# Fitting a minibinder to the diguanylate cyclase YegE

How can a small protein cover a broad, oily surface without stranding the polar groups around it? That is the chemical problem at this site on the diguanylate cyclase YegE from Ferrovum sp., where aromatic and aliphatic side chains lie among charged residues and exposed backbone. Every structure and outcome here is a computed prediction, unverified by experiment.

Target sequence: MSEQDANKERLELALEAAGLDLWENDLVTGEVICKTSKVFTELGYGEEESLSFMDDVFKIVHPEDIPLIKTAINNHLRGIATQYRCEFRVLSKSGAWVWYANYGKIMDRDENNSGRRFIGVTFNIDDRKRNEEMLACCSWAGMENIGGKLPRYHRSLRS

Starting binder, 93 residues: SRVSIRDLIQSGRYVLEGHPKKPDKNYYTAVAKDLLSDKPVDVSIRVRRDPDDDDLRRLTITVGDHTFTVKAPKHALFMVLFFIFFLLFAPDD

In silico complex, binder last:
């Protein structure tokens, strides 16, 4: 096993243990290596269920996010952006939208801006989004706008 | 195999027109516009089990006259389809 292969295995194990899905896209063959599908297991989809259909990709990715994903990927492919980064919503099997982040980079660009190894990670950011929503709900200015009811996180002070 | 998937990605020639259709189980069709010729081309994807490994799937992808075979584990099938859509086909308006 080469030193490079051993380092890749260690990284993949660490990311897997942290709940991150590591992917590698071979741009020449179209092959995608994905050690686990924790993202889609979390959403409730089985391996042979609805995700074998192309419009399921476009139906389960939030339609407002599709143009943003397209732009982010294209900007990185063209070398305009040094990384591929996007945040997007995916429809769970239960019907809830769940936020994911997708970060990646083509690792081996040549002088013609061409590469083969597009490597990245996908992970759930829904807890961050829910925390942002919770803080906005508890805003004092927001509570004044809805009739002045105190935020619940201060219940012990008020009760 | 004269043309690789990377060649199609780098070309930026094809934009999907509308949503793909599923005329049969594990078989998807779509139409793309070839931006160089301004003509439509047919797109299809057929997913089959790998004859030697039940945990693998083979996707045969056709864009006009170009055909590719991509292998994917069952659990990575969505990721392959995701990247096919967002890498092979240029952004539309």
């Amino acid at each position: 096993m080469s030193e490079q292969d051993a380092n890749k295995e260690r990284l993949e194990l660490a990311l897997e243990a942290a709940g991150l899905d590591l992917w590698e896209n071979d741009l020449v063959t179209g092959e995608v290596i994905c050690k686990t599908s924790k993202v889609f297991t979390e959403l409730g989809y089985g391996e042979e269920e609805s995700l074998s259909f192309m419009d399921d990709v476009f139906k389960i990715v939030h339609p407002e996010d599709i143009p943003l994903i397209k732009t982010a990927i294209n900007n990185h492919l063209r070398g305009i952006a040094t990384q591929y980064r996007c945040e997007f919503r995916v429809l769970s099997k239960s019907g809830a939208w769940v936020w994911y982040a997708n970060y990646g980079k083509i690792m081996d660009r040549d002088e013609n801006n061409s590469g083969r190894r597009f490597i990245g990670v996908t992970f759930n950011i829904d807890d961050r989004k829910r925390n942002e929503e919770m803080l906005a709900c508890c805003s004092w200015a927001g509570m004044e706008n809805i009739g002045g009811k105190l935020p619940r996180y201060h219940r012990s002070l008020r009760s | 195999s004269r043309v690789s998937i990377r060649d199609l990605i780098q070309s930026g020639r094809y934009v999907l027109e509308g949503h793909p259709k599923k005329p049969d189980k594990n078989y998807y069709t779509a139409v793309a516009k070839d931006l160089l010729s301004d003509k439509p081309v047919d797109v299809s994807i057929r997913v089959r089990r790998d004859p030697d490994d039940d945990d693998l799937r083979r996707l045969t992808i056709t864009v006009g006259d170009h055909t590719f075979t991509v292998k994917a584990p069952k659990h990575a099938l969505f990721m392959v389809l995701f990247f096919i859509f967002f890498l092979l086909f240029a952004p539309d308006d």

The binder lays its second helix across the site, with its first helix, strands and loops touching the edges. Each step edits the current lead, meaning the best binder so far, and is judged against it.

## The aromatic core and its surroundings

Problem 1. Does F83N make the binder less effective at binding in the model?

Solution. Yes, far less effective. Binder F83, on the second helix, rests against target W23 and F118, and with asparagine there no reliable complex is predicted. A small polar amide is probably a poor substitute for a ring among these aromatic neighbours. The starting design remains the lead.

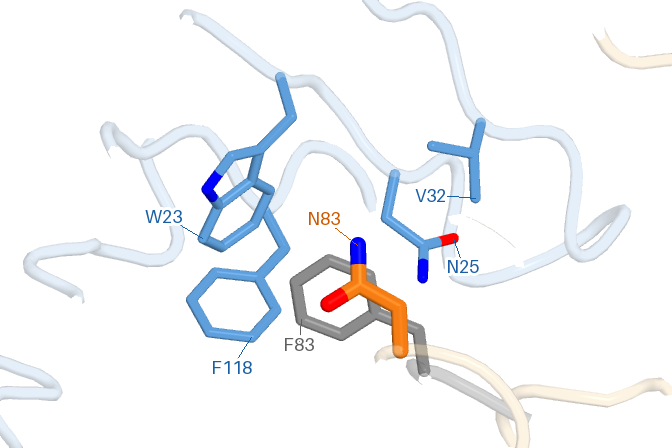
F83N near target W23, N25, V32 and F118, with the old side chain gray, the new one orange and target residues blue. The close-ups each come from a single predicted structure, whose polar contacts are dashed; the text counts only contacts that most of the models share.

Problem 2. Where does H75F+F83H stand relative to the current lead in predicted binding?

Solution. Behind it, so neither edit stays. Binder H75, early in the second helix, hydrogen-bonds to target S37 and the backbone of C34 and K35. Phenylalanine still covers that stretch and reaches target E47, but loses those bonds. Binder H83 keeps target W23 while trading F118 for V32. Either change could explain the decline.

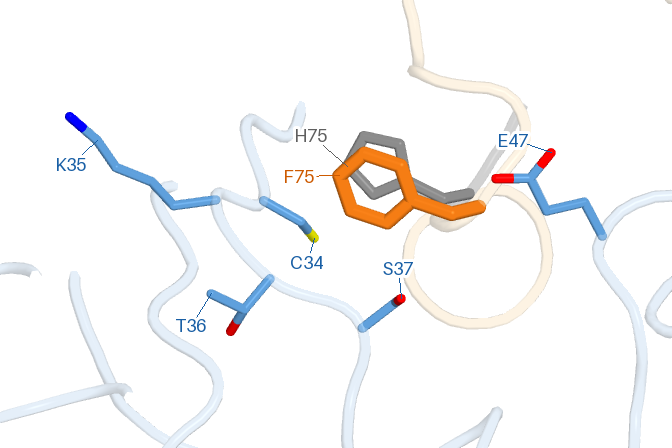
H75F beside target C34, K35, T36, S37 and E47.

Problem 3. Is V70N+F78W+L87H likely to make the binder stickier?

Solution. No, likely far less sticky, with no dependable binding position. In the lead, strand residue V70 touches target G30 and E31. On the binder's helix, F78 meets target F40, and L87 meets target L27, L77 and F118. Added polarity or the larger ring could be responsible, and the edits are dropped together.

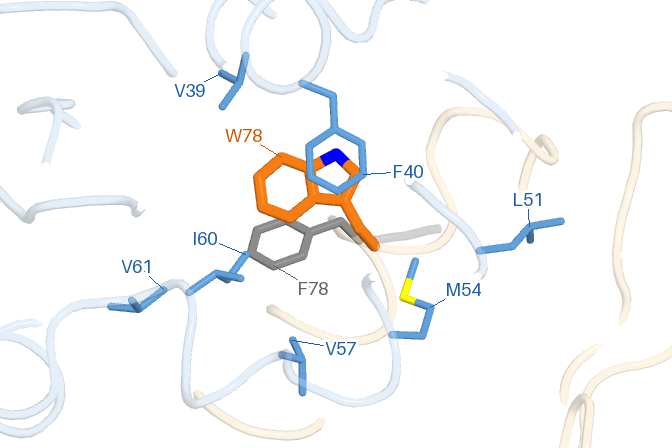
F78W among target V39, F40, L51, M54, V57, I60 and V61.

## The rim and the loops

Problem 4. After K22P+K74A, how well is the binder expected to bind?

Solution. Probably less well, so the lead stands. Binder K74, on the second helix, forms a salt bridge with target E47, whereas uncharged alanine only grazes target S50. Binder loop position 22 merely swaps a faint touch on target S52 for one on D55. The lost charge pair is a plausible cause, though proline could also strain the loop.

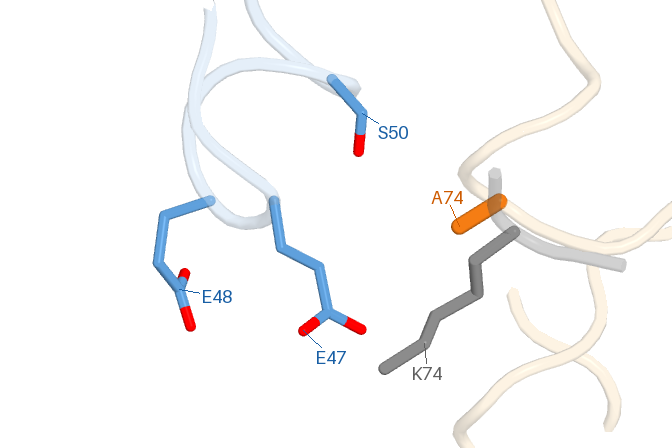
K74A near target E47, E48 and S50.

Problem 5. True or false: F86W+D92Q would boost predicted affinity.

Solution. False; predicted affinity falls sharply, and the model cannot place the binder with confidence. Binder F86 nestles against I66, I69, K70 and I73 on a target helix, while D92 in the binder's tail pairs with target K70. Tryptophan may crowd that surface, and glutamine gives up the negative charge. Neither is kept.

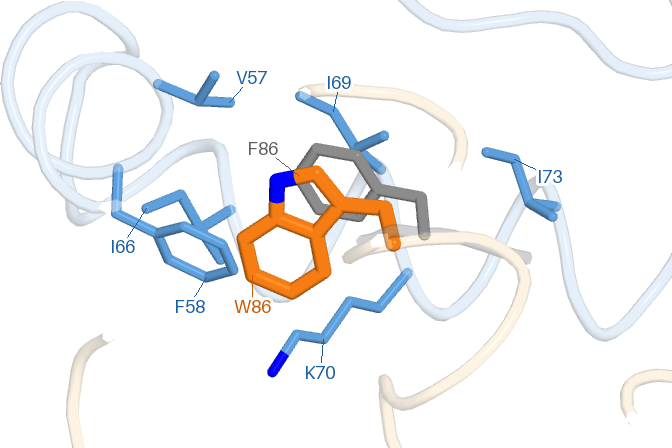
F86W, overlaid on the earlier design's pose, with target V57, F58, I66, I69, K70 and I73.

Problem 6. Does A90M make the binder less effective in the model?

Solution. Yes, far less effective, and it is set aside. Binder A90, in the loop after the second helix, has no consistent target contact, yet methionine here leaves no convincing complex. The contacts do not explain this.

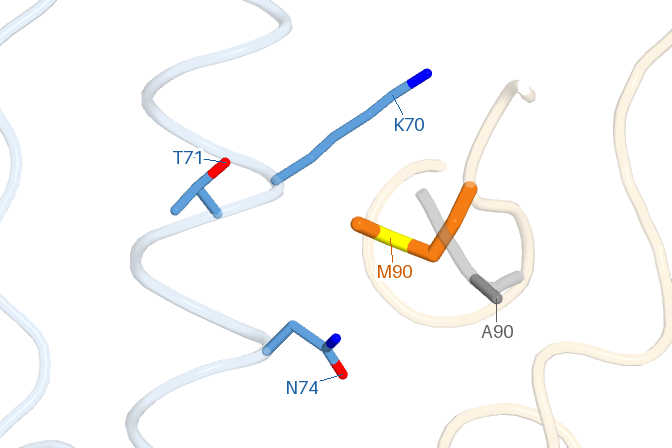
A90M near target K70, T71 and N74.

Problem 7. Where does K22Q+K71S+F83T place against the current lead in predicted binding?

Solution. Far behind, without a settled binding position, so the lead is unchanged. The binder's loop K22 and strand K71 only brush target S52 and E31, respectively. Losing the F83 ring beside target W23 and F118 is the likeliest cause, given step 1, although this step cannot isolate it.

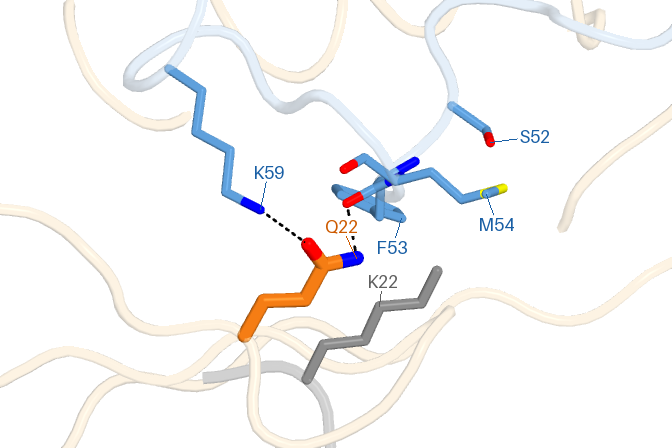
K22Q near target S52, F53, M54 and K59.

Problem 8. Is K22E+L77E+D92E likely to make the binder stickier?

Solution. No, likely much less sticky, and no trustworthy complex emerges. Binder K22 lies lightly against target S52, binder L77 on the second helix has no lasting contact, and binder D92 pairs with target K70. Extra negative charge might repel the target's acidic residues or unsettle the binder's fold. All three edits are discarded.

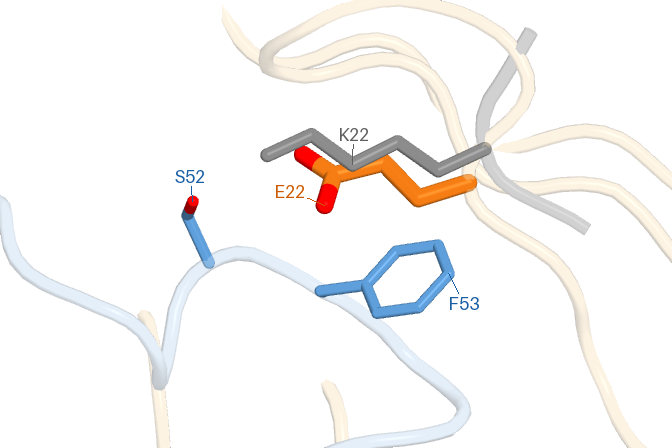
K22E, overlaid on the earlier design's pose, near target S52 and F53.

Problem 9. After P20L, how well should the binder bind?

Solution. Probably far less well, so proline stays. Binder loop residue P20 skims target D55, and leucine only skims target M54 and D55. The whole binder shifts: its K71 gains a salt bridge to target E31, but its H19 leaves target F58 and its Q10 loses a hydrogen bond to target S114. The new arrangement seems to cost more than it gains.

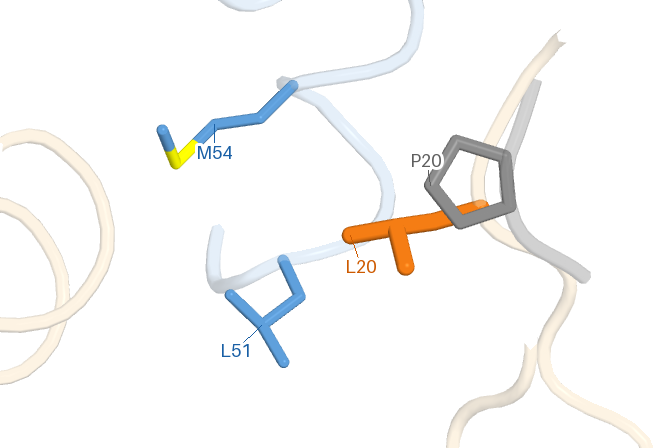
P20L near target L51 and M54, with the old binder overlaid on the new pose.

## The second helix and its supports

Problem 10. True or false: I9V+V70I+F85E would raise predicted affinity.

Solution. False; it drops steeply, with no credible complex, and the lead holds. Binder I9, on the first helix, touches target L77, and binder V70 touches target G30 and E31. Both undergo conservative swaps. F85E is more suspect, since it puts a charge where a ring covered target M54, V57 and F58, but it is not tested alone.

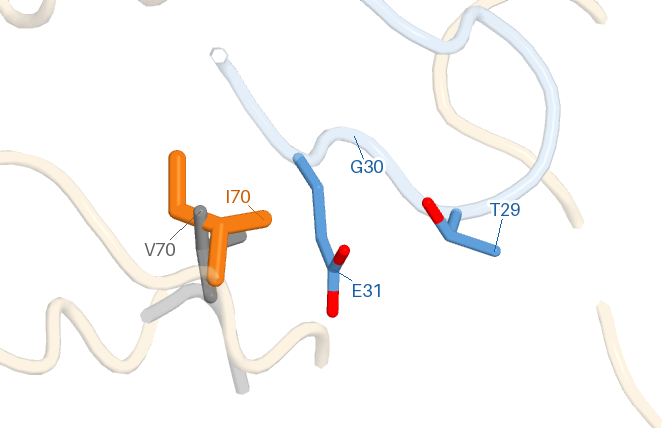
V70I beside target T29, G30 and E31.

Problem 11. Does A76G+M79F make the binder less effective in the model?

Solution. Yes, much less effective, and both are dropped. Binder position 76 grazes target C34 before and after. Binder M79 meets target W23, and phenylalanine adds C34 and T122. However, binder I9 loses target L77, binder H19 loses target F58, and binder H75 loses its hydrogen bond to target C34. The rigid ring may disturb the fit, or glycine may loosen the helix.

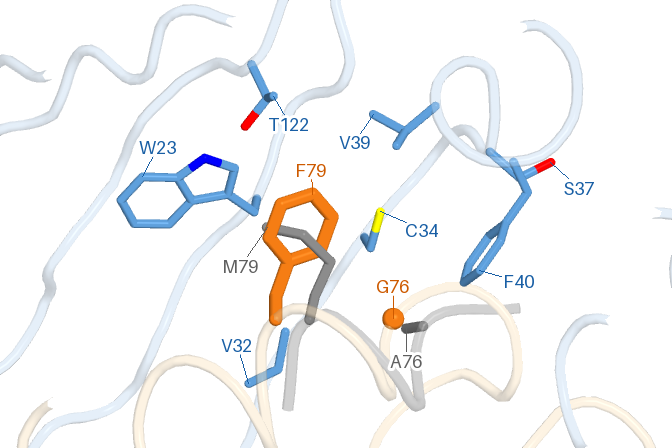
M79F and A76G among target W23, V32, C34, S37, V39, F40 and T122.

Problem 12. Where does S4T+F85H+L87M stand against the current lead in predicted binding?

Solution. Ahead, and it becomes the lead. Near the binder's N-terminus, T4 settles against target V28, which serine only brushed. Binder H85 keeps target V57 and F58 but gives up M54. Binder M87 retains target L27, L77 and F118 and adds I73, although binder H75 loses its hydrogen bond to target K35. Threonine's methyl group and methionine's flexibility may improve the fit, but the credit cannot be divided.

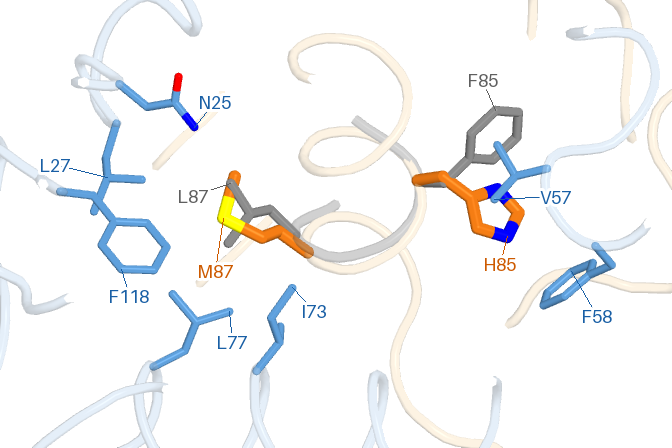
L87M and F85H with target N25, L27, V57, F58, I73, L77 and F118.

Problem 13. Is M79A+V80F+F82P likely to make this lead stickier?

Solution. No, likely far less sticky, and the model finds no secure placement. In this lead, binder M79 lightly touches target N102 and T122, binder V80 meets target V32, and binder F82 meets target V61, I69 and F88. Proline removes that ring and tends to break helices, while the other swaps reshape the same stretch. None is retained.

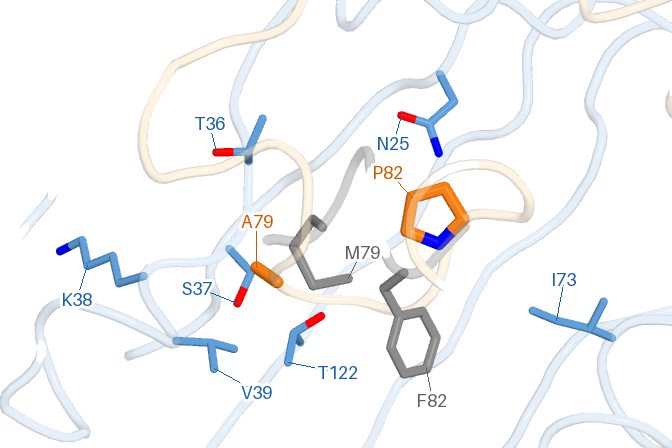
F82P and M79A, overlaid on the earlier design's pose, with target N25, T36, S37, K38, V39, I73 and T122.

Problem 14. After Q10Y+F78Y+L81D, how well is the binder expected to bind?

Solution. Probably far less well, with no reliable complex, so the step 12 lead stays. Binder Q10, on the first helix, hydrogen-bonds to target S114. Binder F78 lies against target F40, F53 and I60, and binder L81 against target M54. Burying a hydroxyl and a carboxylate there could be costly, as could losing the hydrogen bond.

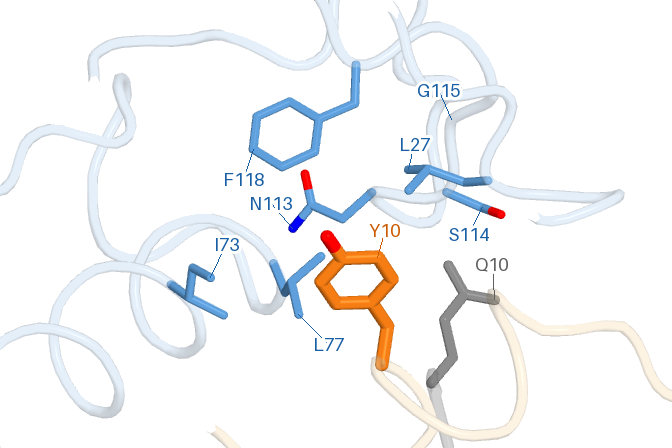
Q10Y, overlaid on the earlier design's pose, with target L27, I73, L77, N113, S114, G115 and F118.

## The flanks near target F58 and L77

Problem 15. True or false: P20I+A90M would boost predicted affinity.

Solution. True; predicted affinity rises, and both edits join the lead. Binder P20 only grazed target D56, whereas isoleucine sits against target F58, a suitably oily partner. Binder M90 brushes target K70, N74 and R78, where alanine had no steady contact. Binder I9 also gains a backbone hydrogen bond to target R78. Since A90M and P20L each fared badly in the starting design, the benefit may depend on isoleucine's shape, the pairing or the step 12 edits.

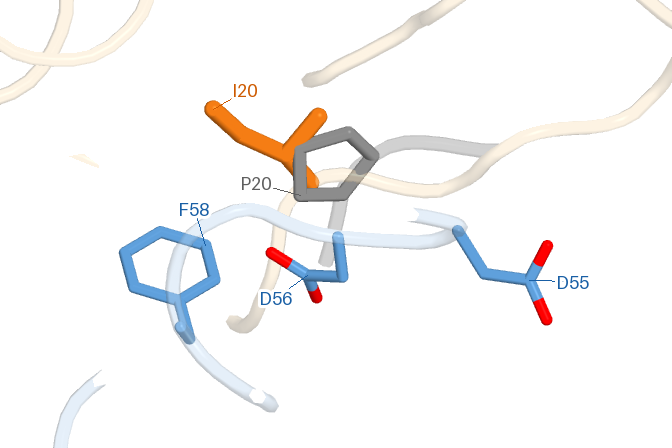
P20I beside target D55, D56 and F58.

Problem 16. Does M87E make the binder less effective in the model?

Solution. No, more effective, and it takes the lead. Binder M87 touches target L27, I73, L77 and F118, while glutamate keeps only L77. Elsewhere, binder I5 gains a backbone hydrogen bond with target V28, and binder F83 reaches target V32. A small resettling may help, but the local contacts do not explain the gain.

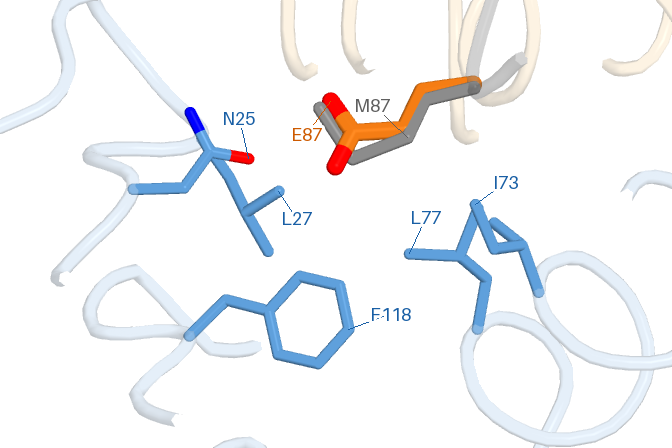
M87E among target N25, L27, I73, L77 and F118.

## The whole interface

The best design carries S4T+P20I+F85H+L87E+A90M relative to the start. It is predicted to bind far better, with a confidently modelled interface.

Final binder: SRVTIRDLIQSGRYVLEGHIKKPDKNYYTAVAKDLLSDKPVDVSIRVRRDPDDDDLRRLTITVGDHTFTVKAPKHALFMVLFFIHFELFMPDD

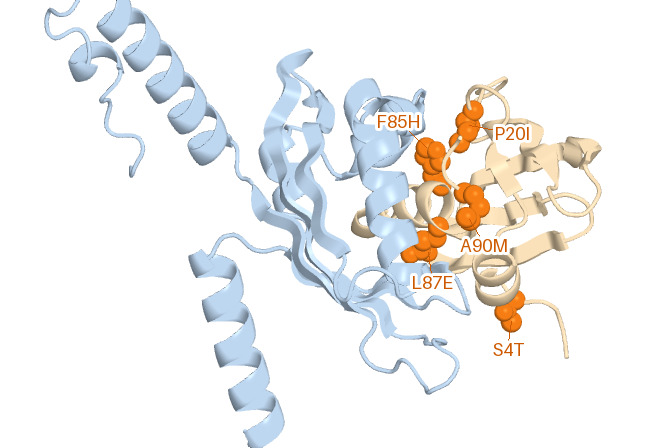
The final complex, with the target pale blue, the binder pale orange and side chains that differ from the start as orange spheres.

The predictions favor an intact second helix presenting a row of phenylalanines: binder F78 against target F40, binder F82 against target V61, I69 and F88, binder F83 against target W23 and F118, and binder F86 against the target's I66 to I73 stretch. Binder M79, V80 and L81 supply nonpolar contacts between them. The evidence is clearest for F83, the only one of these edited alone.

Around this core, the predictions favor keeping binder H75 for its hydrogen bond to target C34, binder K74 near target E47, and binder Q10 beside target S114. Backbone hydrogen bonds from binder I5 and R6 hold target V28 and L27. Binder T4, I20, H85 and M90 are favored in the combinations tested, and position 87 prefers glutamate to methionine despite its oily neighbours.

The predictions argue against a small polar residue at binder position 83. Less directly, they warn against larger rings at 78 to 80 or 86, acids at 81 or 85, and proline or glycine within the helix. Edits at 20 and 90 need checking in each new background, and extra contact at one position is no guarantee of better predicted binding.